Reshaping a nanobody against a RelE/ParE family toxin

The nanobody covers a mixed surface on its target, a bacterial toxin of the RelE/ParE family: a strand, the loop that follows it and neighbouring helices, where hydrophobic side chains lie among charged ones. All structures and outcomes here are computed from a structural model, so they are plausible predictions that no measurement has confirmed.

Target sequence: MKPLSFHPEIAIDIKGSYNWYEKQLEGLGKEFLYELENGFEAIQNFPNAWANYQYDFKRYILNKFPFSIIYKESNEEIFIIVVMHNSRKPNYWADRII

Starting nanobody: EVQLVESGGGLVQPGGSLTLSCAASGFTDSPFNMAWYRQAPGKKRELVAGIILGRYTYYADSVKGRFTISRDNAKNSVYLQMNSLRAEDTAVYYCAALDLSSTSGSPIDYWGQGTLVTVSS

Predicted structure:
């Protein structure tokens, strides 16, 4: 099983979303974090199971929240590049691609 | 109030190793991300490594494969194992925390005082 690797800005992606859900209902942000962790695990276990996306990345869509995990598998690792709301356009994270 | 206290800095020869520790206190029930930053003289502070949600690690390219970040689940402490140290690793190393419940747009909410690491031949 390949290791997960994370873009450093994922920390900020998660903070904004967590805050928004906690404002809606106490505990909803924690539920969002739980669903996100399940997504990371699913990607790690089955990296080829999810839909193709732009720039040779793949997209995992969360079950209960309108958010996606964008990732790319290489020979050495599975790289998580962004956690984003489904309505966002891919060009806002394009500068994370090196 | 959250407080972050670094320790473990010192003088080391190139190729050597050090372990930095960060003890965190004053936590509420808020989720936190933890990270290490460093600042060399005359340079801006830069990311070294971090832990997202207490388990998912990330690293700056310059340290990947040489440094390992880890967490002690019982004590809200993070560690930075630094191996194969080079002269360019000389810097003040800062522990940092991002409070997910904070309304600030800042990438970091809390900073430690820093611990000096000197790598010299």
């Amino acid at each position: 099983m390949k290791p997960l690797s994370f873009h450093p800005e994922i920390a900020i992606d998660i903070k904004g979303s967590y805050n928004w859900y906690e404002k809606q209902l106490e505990g909803l942000g924690k539920e969002f974090l739980y669903e996100l962790e399940n997504g990371f695990e699913a990607i790690q276990n089955f990296p080829n199971a999810w839909a193709n996306y732009q720039y040779d990345f793949k997209r995992y869509i969360l079950n209960k929240f309108p958010f996606s995990i964008i990732y790319k598998e290489s020979n050495e690792e599975i790289f998580i590049i962004v956690v984003m709301h489904n309505s966002r356009k891919p060009n806002y994270w394009a500068d994370r691609i090196i | 109030e959250v407080q972050l206290v670094e320790s473990g800095g010192g003088l080391v020869q190139p190729g050597g190793s050090l372990t930095l520790s960060c003890a965190a206190s004053g936590f509420t029930d808020s989720p936190f991300n933890m990270a290490w930053y460093r600042q060399a003289p005359g340079k801006k502070r830069e990311l070294v490594a971090g832990i997202i949600l207490g388990r998912y690690t990330y690293y700056a390219d310059s340290v990947k494969g040489r440094f390992t970040i880890s967490r002690d689940n019982a004590k809200n402490s993070v560690y930075l194992q630094m191996n194969s140290l080079r002269a360019e690793d000389t810097a003040v190393y800062y522990c940092a925390a991002l409070d997910l419940s904070s309304t600030s747009g800042s990438p970091i909410d809390y900073w430690g005082q820093g611990t000096l690491v000197t790598v010299s031949s």

Numbering runs sequentially along each chain and follows no antibody scheme. Of the nanobody's binding loops, CDR1 starts against target Tyr18 and Leu33, CDR2 covers the area around target Phe6, Glu37 and Phe40, and CDR3 surrounds target Lys15.

The first candidate combines p.Pro31Phe, p.Tyr56Leu and p.Asp99Glu. Pro31 in CDR1 rests on target Tyr18 and Leu33, Tyr56 in CDR2 meets target Leu4, Phe6, Glu37 and Phe40, and Asp99 in CDR3 grazes target Lys15. Predicted binding is greatly reduced. Phe31 loses Tyr18 and Leu56 loses Glu37, suggesting a poorer fit in both loops.

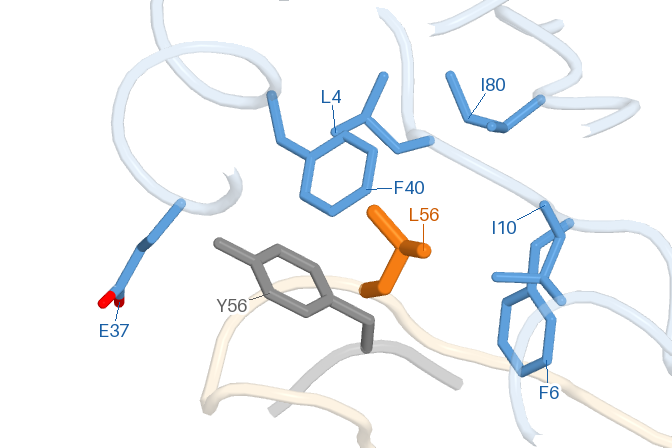
The p.Tyr56Leu site, with the old side chain gray, the new one orange, and target residues including Phe6, Glu37 and Phe40 blue. In every panel, a dashed line is a polar contact in that particular model; a bond that most other predictions lack is treated as absent in the text.

Next, p.Tyr58Arg replaces a CDR2 ring lying against target Phe6 and Pro8. Computed binding goes down sharply. No reliable complex emerges, but a flexible, charged side chain probably suits this nonpolar patch poorly.

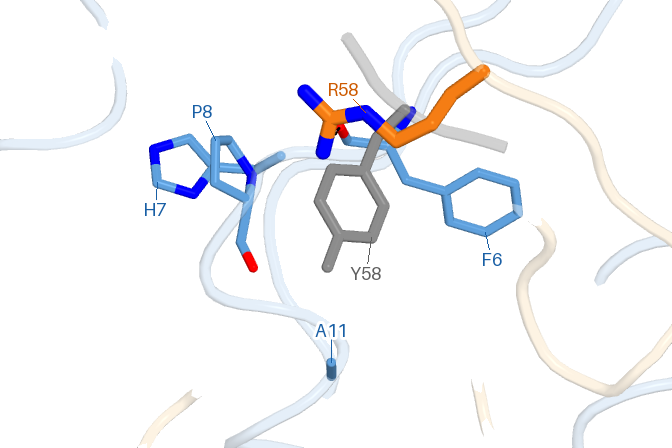
The p.Tyr58Arg site beside target Phe6 and Pro8.

Another candidate carries p.Arg55Ser, p.Tyr56Arg, p.Ser104Thr and p.Asp109Glu. Beside the packed Tyr56, Arg55 forms a salt bridge with target Glu37, while in CDR3 Ser104 hydrogen-bonds to target Lys15 and Asp109 pairs with its charge. Predicted affinity falls steeply. The nanobody's placement is uncertain, so the cause cannot be traced.

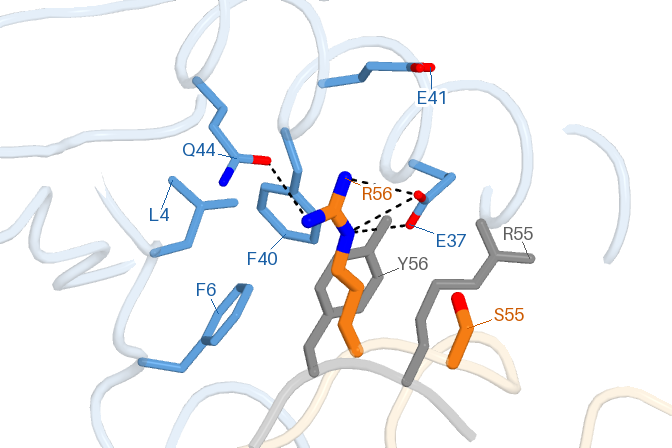
Replacements p.Tyr56Arg and p.Arg55Ser near target Phe6, Glu37 and Phe40.

The set p.Asp99Gly, p.Ser104His and p.Asp109Asn alters only CDR3 residues that touch target Lys15. It is predicted to bind far more weakly. Again the model settles on no dependable arrangement, though removing negative charges near a lysine may contribute.

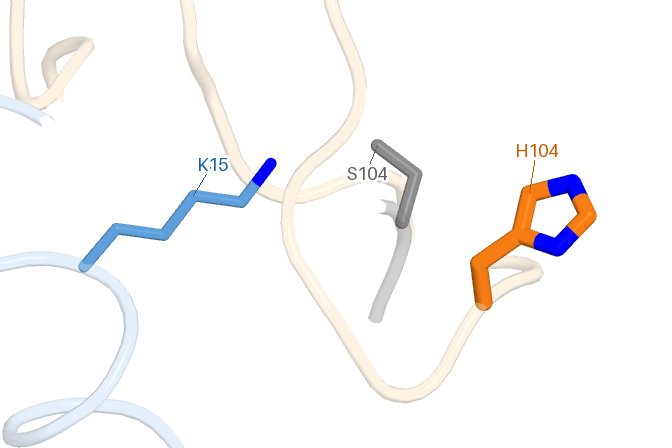
Replacement p.Ser104His near target Lys15, with the variant overlaid on the earlier design's pose.

With p.Leu98Ala, a CDR3 side chain touching target Ala11, Ile12 and Lys15 is shortened. Predicted binding is improved, and this becomes the best design so far. Ala98 only brushes Lys15, but binder Ile52 and Tyr58 now reach Ala11. Removing bulk may let CDR2 settle against that helix, despite some lost contacts elsewhere.

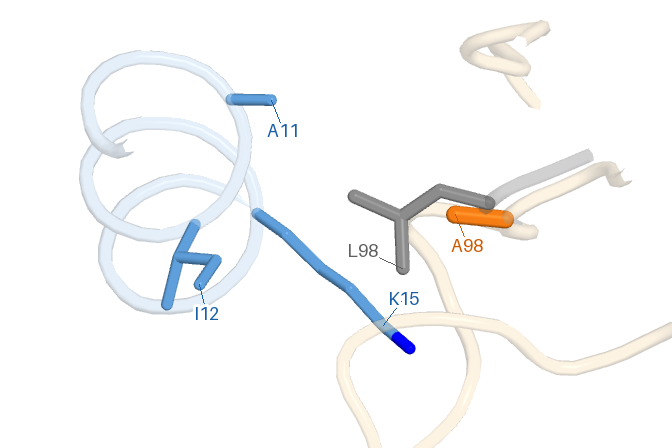
The p.Leu98Ala site beside target Ala11, Ile12 and Lys15.

On that background, p.Tyr56Trp enlarges the ring over target Phe6, Glu37 and Phe40. Predicted affinity falls. Trp56 gives up Glu37 for target Leu4 and Glu41, and binder Arg55 gains a salt bridge to Glu41. These contacts do not explain the decline.

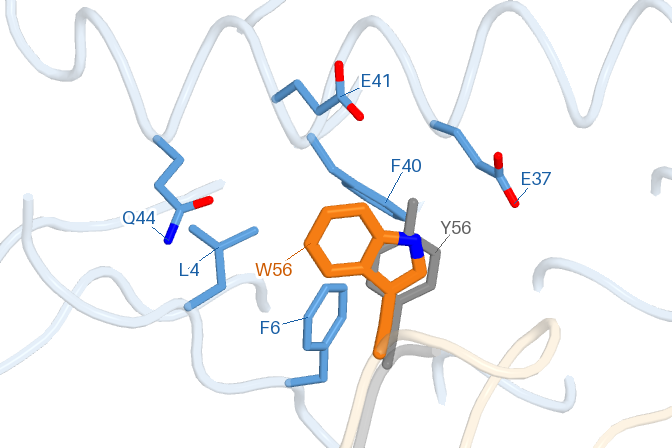
The p.Tyr56Trp site among target Leu4, Phe6, Phe40 and Glu41.

The same p.Tyr56Trp now comes with p.Pro31Leu, p.Asp99Gln and p.Leu100His. Pro31 and the CDR3 residue Leu100 share target Tyr18 and Leu33; Leu100 also meets target Lys15, which Asp99 skims. This candidate is predicted to bind much worse. Leu31 has no lasting contact and His100 only faint ones, so lost hydrophobic packing is a likely cause.

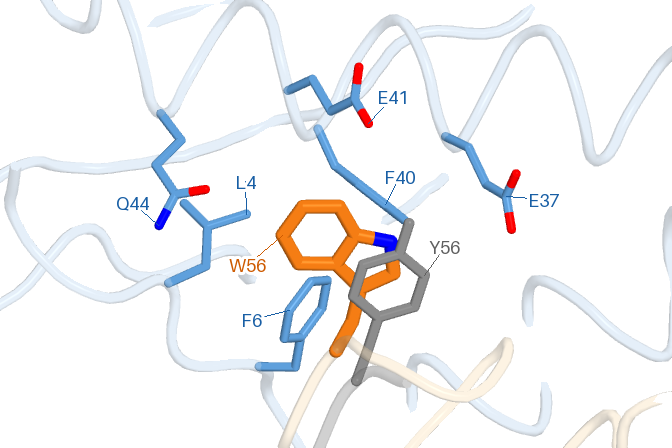
Replacement p.Tyr56Trp near target Phe6, Glu37 and Phe40.

A different combination joins p.Tyr56Trp to p.Ile52Phe and p.Asp99Ser. Ile52 in CDR2 touches target Ile10 and Ala11, with Tyr56 and Asp99 placed as before. Computed binding goes up, and all three replacements are kept. Phe52 spans target Phe6, Ala11, Ile14 and Phe40, Trp56 hydrogen-bonds to target Glu37, and Ser99 stays peripheral. In CDR1, Phe32 gains packing as Pro31 loses it. The ring at 52 may fill the space between strand and helices better, although its effect is not isolated.

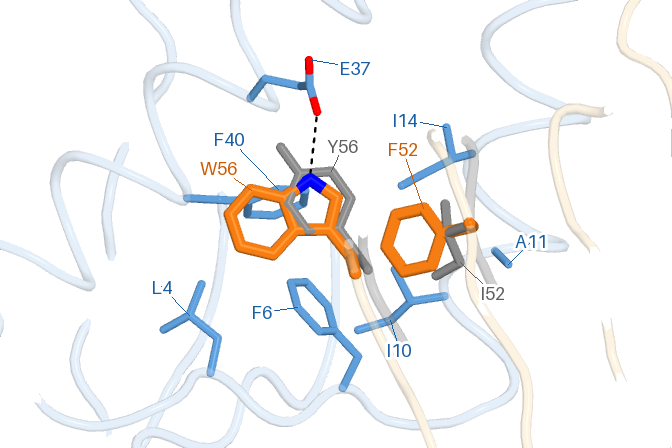
Replacements p.Tyr56Trp and p.Ile52Phe among target Phe6, Ile14, Glu37 and Phe40.

Then p.Asn33Phe, p.Phe52Leu and p.Trp56Tyr change a CDR1 residue just reaching target Ala11 and both new rings over target Phe6 and Phe40. Predicted binding is reduced. Phe33 meets Phe6 and Ala11, but Leu52 loses Ala11 and Phe40, and Tyr56 loses Phe6 and the bond to Glu37. The added ring apparently cannot offset smaller CDR2 side chains.

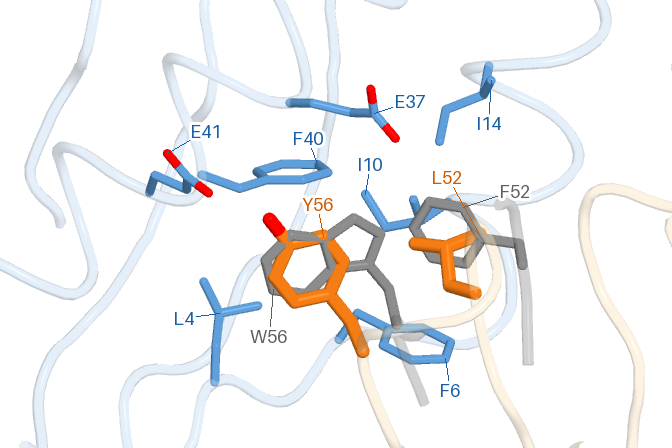
Replacements p.Trp56Tyr and p.Phe52Leu near target Phe6, Ile14 and Phe40.

The next candidate has p.Phe32Tyr, p.Asn33Ile, p.Ala98Asp and p.Ser102Asp. Phe32 lies against target Ala11, Ile14 and Lys15. The others touch the target only lightly: Asn33 at Ala11, Ala98 at Lys15, and Ser102 in CDR3 at Lys15 and Asn19. Predicted affinity rises, making this the best design so far. Tyr32 hydrogen-bonds to the Ala11 backbone, and Ile33 packs against that residue. Asp98 takes over the Lys15 salt bridge from binder Asp109, while Asp102 makes a backbone hydrogen bond with Lys15. Better polar pairing probably helps, but the credit belongs to the group.

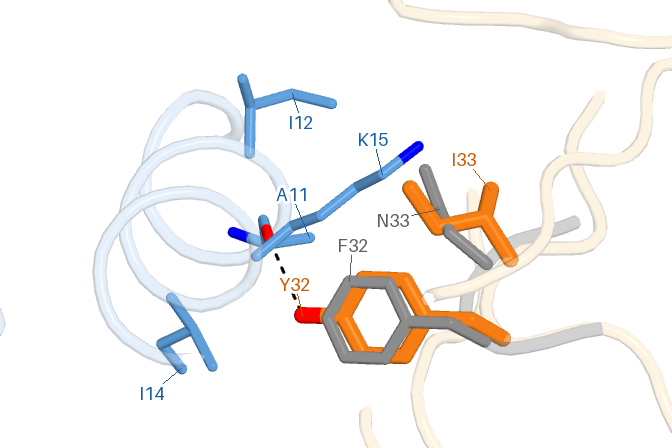
Replacements p.Phe32Tyr and p.Asn33Ile beside target Ala11, Ile14 and Lys15.

From there come p.Trp56Tyr, p.Asp98Ser, p.Leu100Lys and p.Asp102Ser. Trp56 bonds to target Glu37, both aspartates engage target Lys15, and Leu100 rests on target Lys15 and Tyr18 with a backbone hydrogen bond to Asn19. The result is predicted to bind more weakly. Tyr56 lacks the hydrogen bond, the serines scarcely reach Lys15, and Lys100 keeps only Tyr18. Although binder Asp109 regains its salt bridge, a more positive CDR3 plausibly suits Lys15 less well.

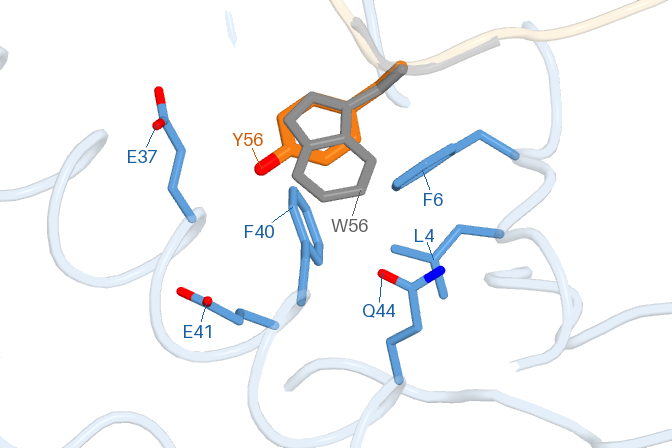
The p.Trp56Tyr site beside target Phe6, Glu37 and Phe40.

Replacements p.Leu53Val, p.Leu100Trp and p.Pro107Ile exchange nonpolar residues for others. Leu53 in CDR2 touches target Glu37, Leu100 target Lys15 and Tyr18, and Pro107 in CDR3 target Ile12. Computed binding goes down. Ile107 retains Ile12, but Val53 nearly loses Glu37, and Trp100 leaves Lys15 and Asn19 for target Leu33. Shape seems to matter as well as hydrophobicity.

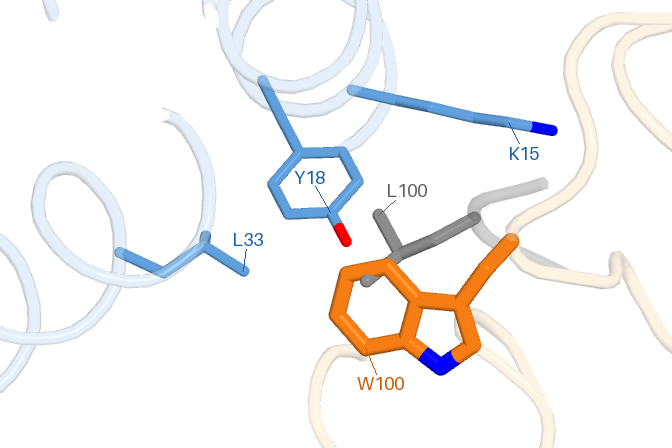
The p.Leu100Trp site near target Lys15, Tyr18 and Leu33.

Together, p.Phe52Ile, p.Arg55Lys and p.Leu100Gln alter the ring on target Phe6 and Phe40, the arginine now paired with target Glu41, and the leucine on target Lys15 and Tyr18. Predicted binding is strongly reduced. Lys55 preserves the salt bridge, but Ile52 reaches only target Ile10 and Ile14, and Gln100 shifts toward target Lys30 and Leu33. Binder Tyr32 and Trp56 lose their hydrogen bonds, suggesting a wider disturbance.

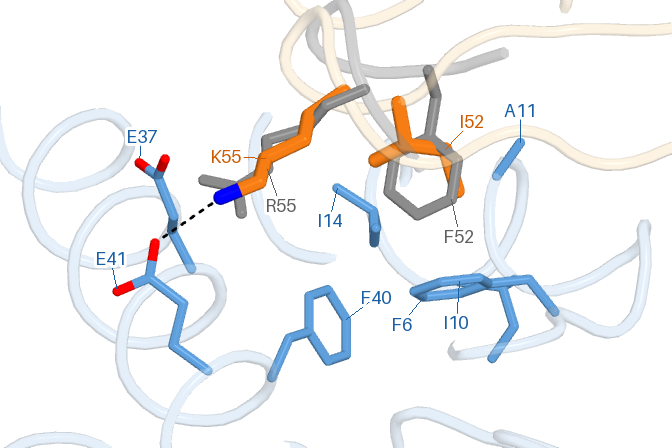
Replacements p.Phe52Ile and p.Arg55Lys near target Phe6, Ile14, Phe40 and Glu41.

Alone, p.Tyr58Trp enlarges the ring against target Phe6, Pro8 and Ala11. This candidate is predicted to bind worse. Trp58 keeps the same partners, so the contacts offer no clear reason.

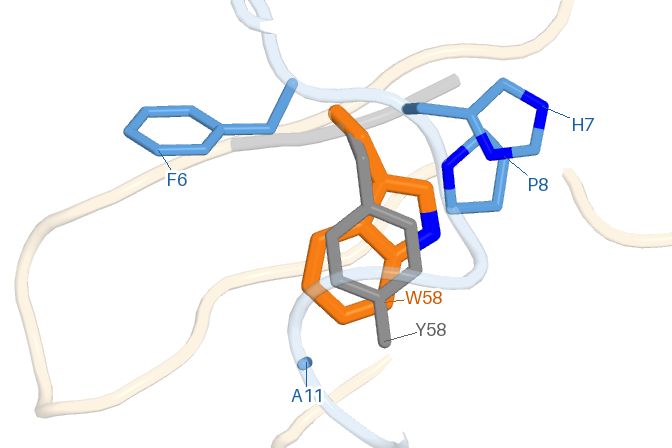
The p.Tyr58Trp site beside target Phe6, Pro8 and Ala11.

Another candidate combines p.Phe52Ile, p.Trp56Tyr, p.Leu100Lys and p.Pro107Glu. The old rings share target Phe6 and Phe40, while Leu100 and Pro107 cover target Lys15, Tyr18 and Ile12. Predicted affinity falls. Ile52 holds only target Ile14, and Lys100 and Glu107 exchange packing for backbone hydrogen bonds, which probably compensate poorly for the lost nonpolar contact.

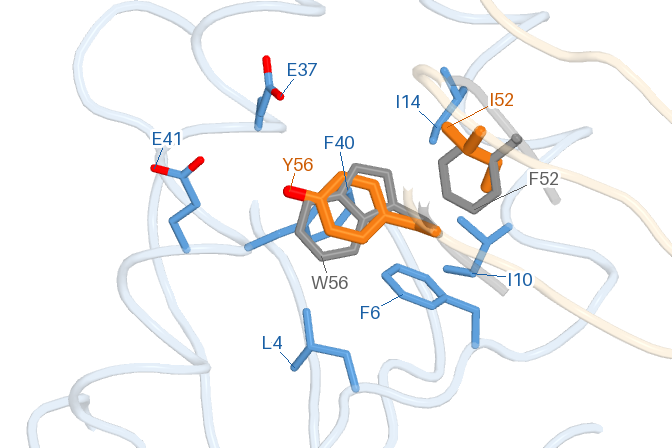
Replacements p.Trp56Tyr and p.Phe52Ile among target Phe6, Ile14, Glu37 and Phe40.

The set p.Arg55Gly, p.Trp56Tyr and p.Leu100Phe replaces residues bonded to target Glu41, Glu37 and Asn19, respectively. Computed binding goes down a long way. Those bonds disappear, and although Phe100 packs broadly, binder Tyr32 moves from target Ala11 and Lys15 toward Leu33 and Glu37. The polar losses, perhaps with added flexibility from glycine, may outweigh the new packing.

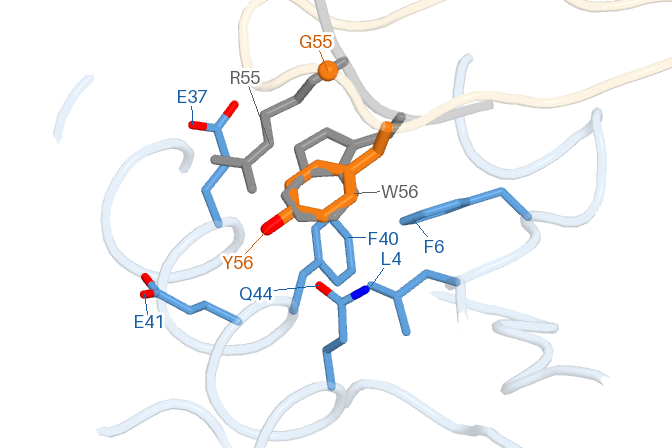
Replacements p.Trp56Tyr and p.Arg55Gly near target Glu37, Phe40 and Glu41.

The best design overall carries p.Phe32Tyr, p.Asn33Ile, p.Ile52Phe, p.Tyr56Trp, p.Leu98Asp, p.Asp99Ser and p.Ser102Asp. It is predicted to bind far more tightly than the starting nanobody, with a confidently modelled interface.

Final sequence: EVQLVESGGGLVQPGGSLTLSCAASGFTDSPYIMAWYRQAPGKKRELVAGIFLGRWTYYADSVKGRFTISRDNAKNSVYLQMNSLRAEDTAVYYCAADSLSDTSGSPIDYWGQGTLVTVSS

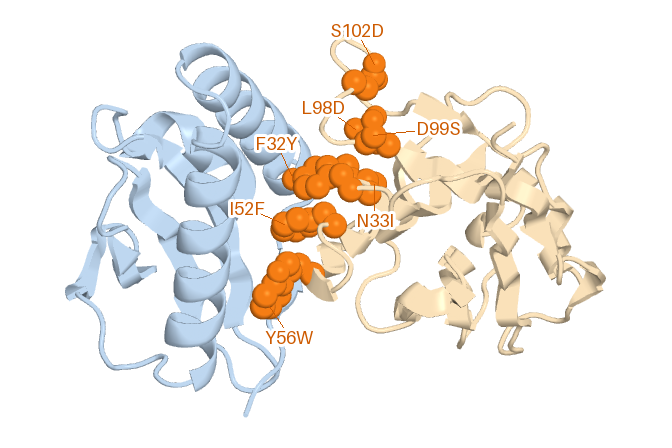
The whole final complex, with the target pale blue, the nanobody pale orange and side chains that differ from the start as orange spheres.

Against this target, the predictions favor an aromatic CDR2 around target Phe6: Phe52 reaching Ile14 and Phe40, Trp56 bonding to Glu37, and Tyr58 covering Pro8. Tryptophan at 56 depends on context, since it lowers predicted affinity when introduced alone. They also favor binder Tyr32 and Ile33 at target Ala11, Leu100 against target Tyr18, and complementary charges, with Arg55 facing target Glu41 and an acidic CDR3, including Asp98, around target Lys15.

The predictions argue against arginine or tryptophan at binder position 58 and a bulky leucine at 98. Less certainly, because the evidence comes from combined replacements, they discourage shrinking Phe52, removing the positive charge at 55, or exchanging Leu100 for a polar, charged or aromatic side chain.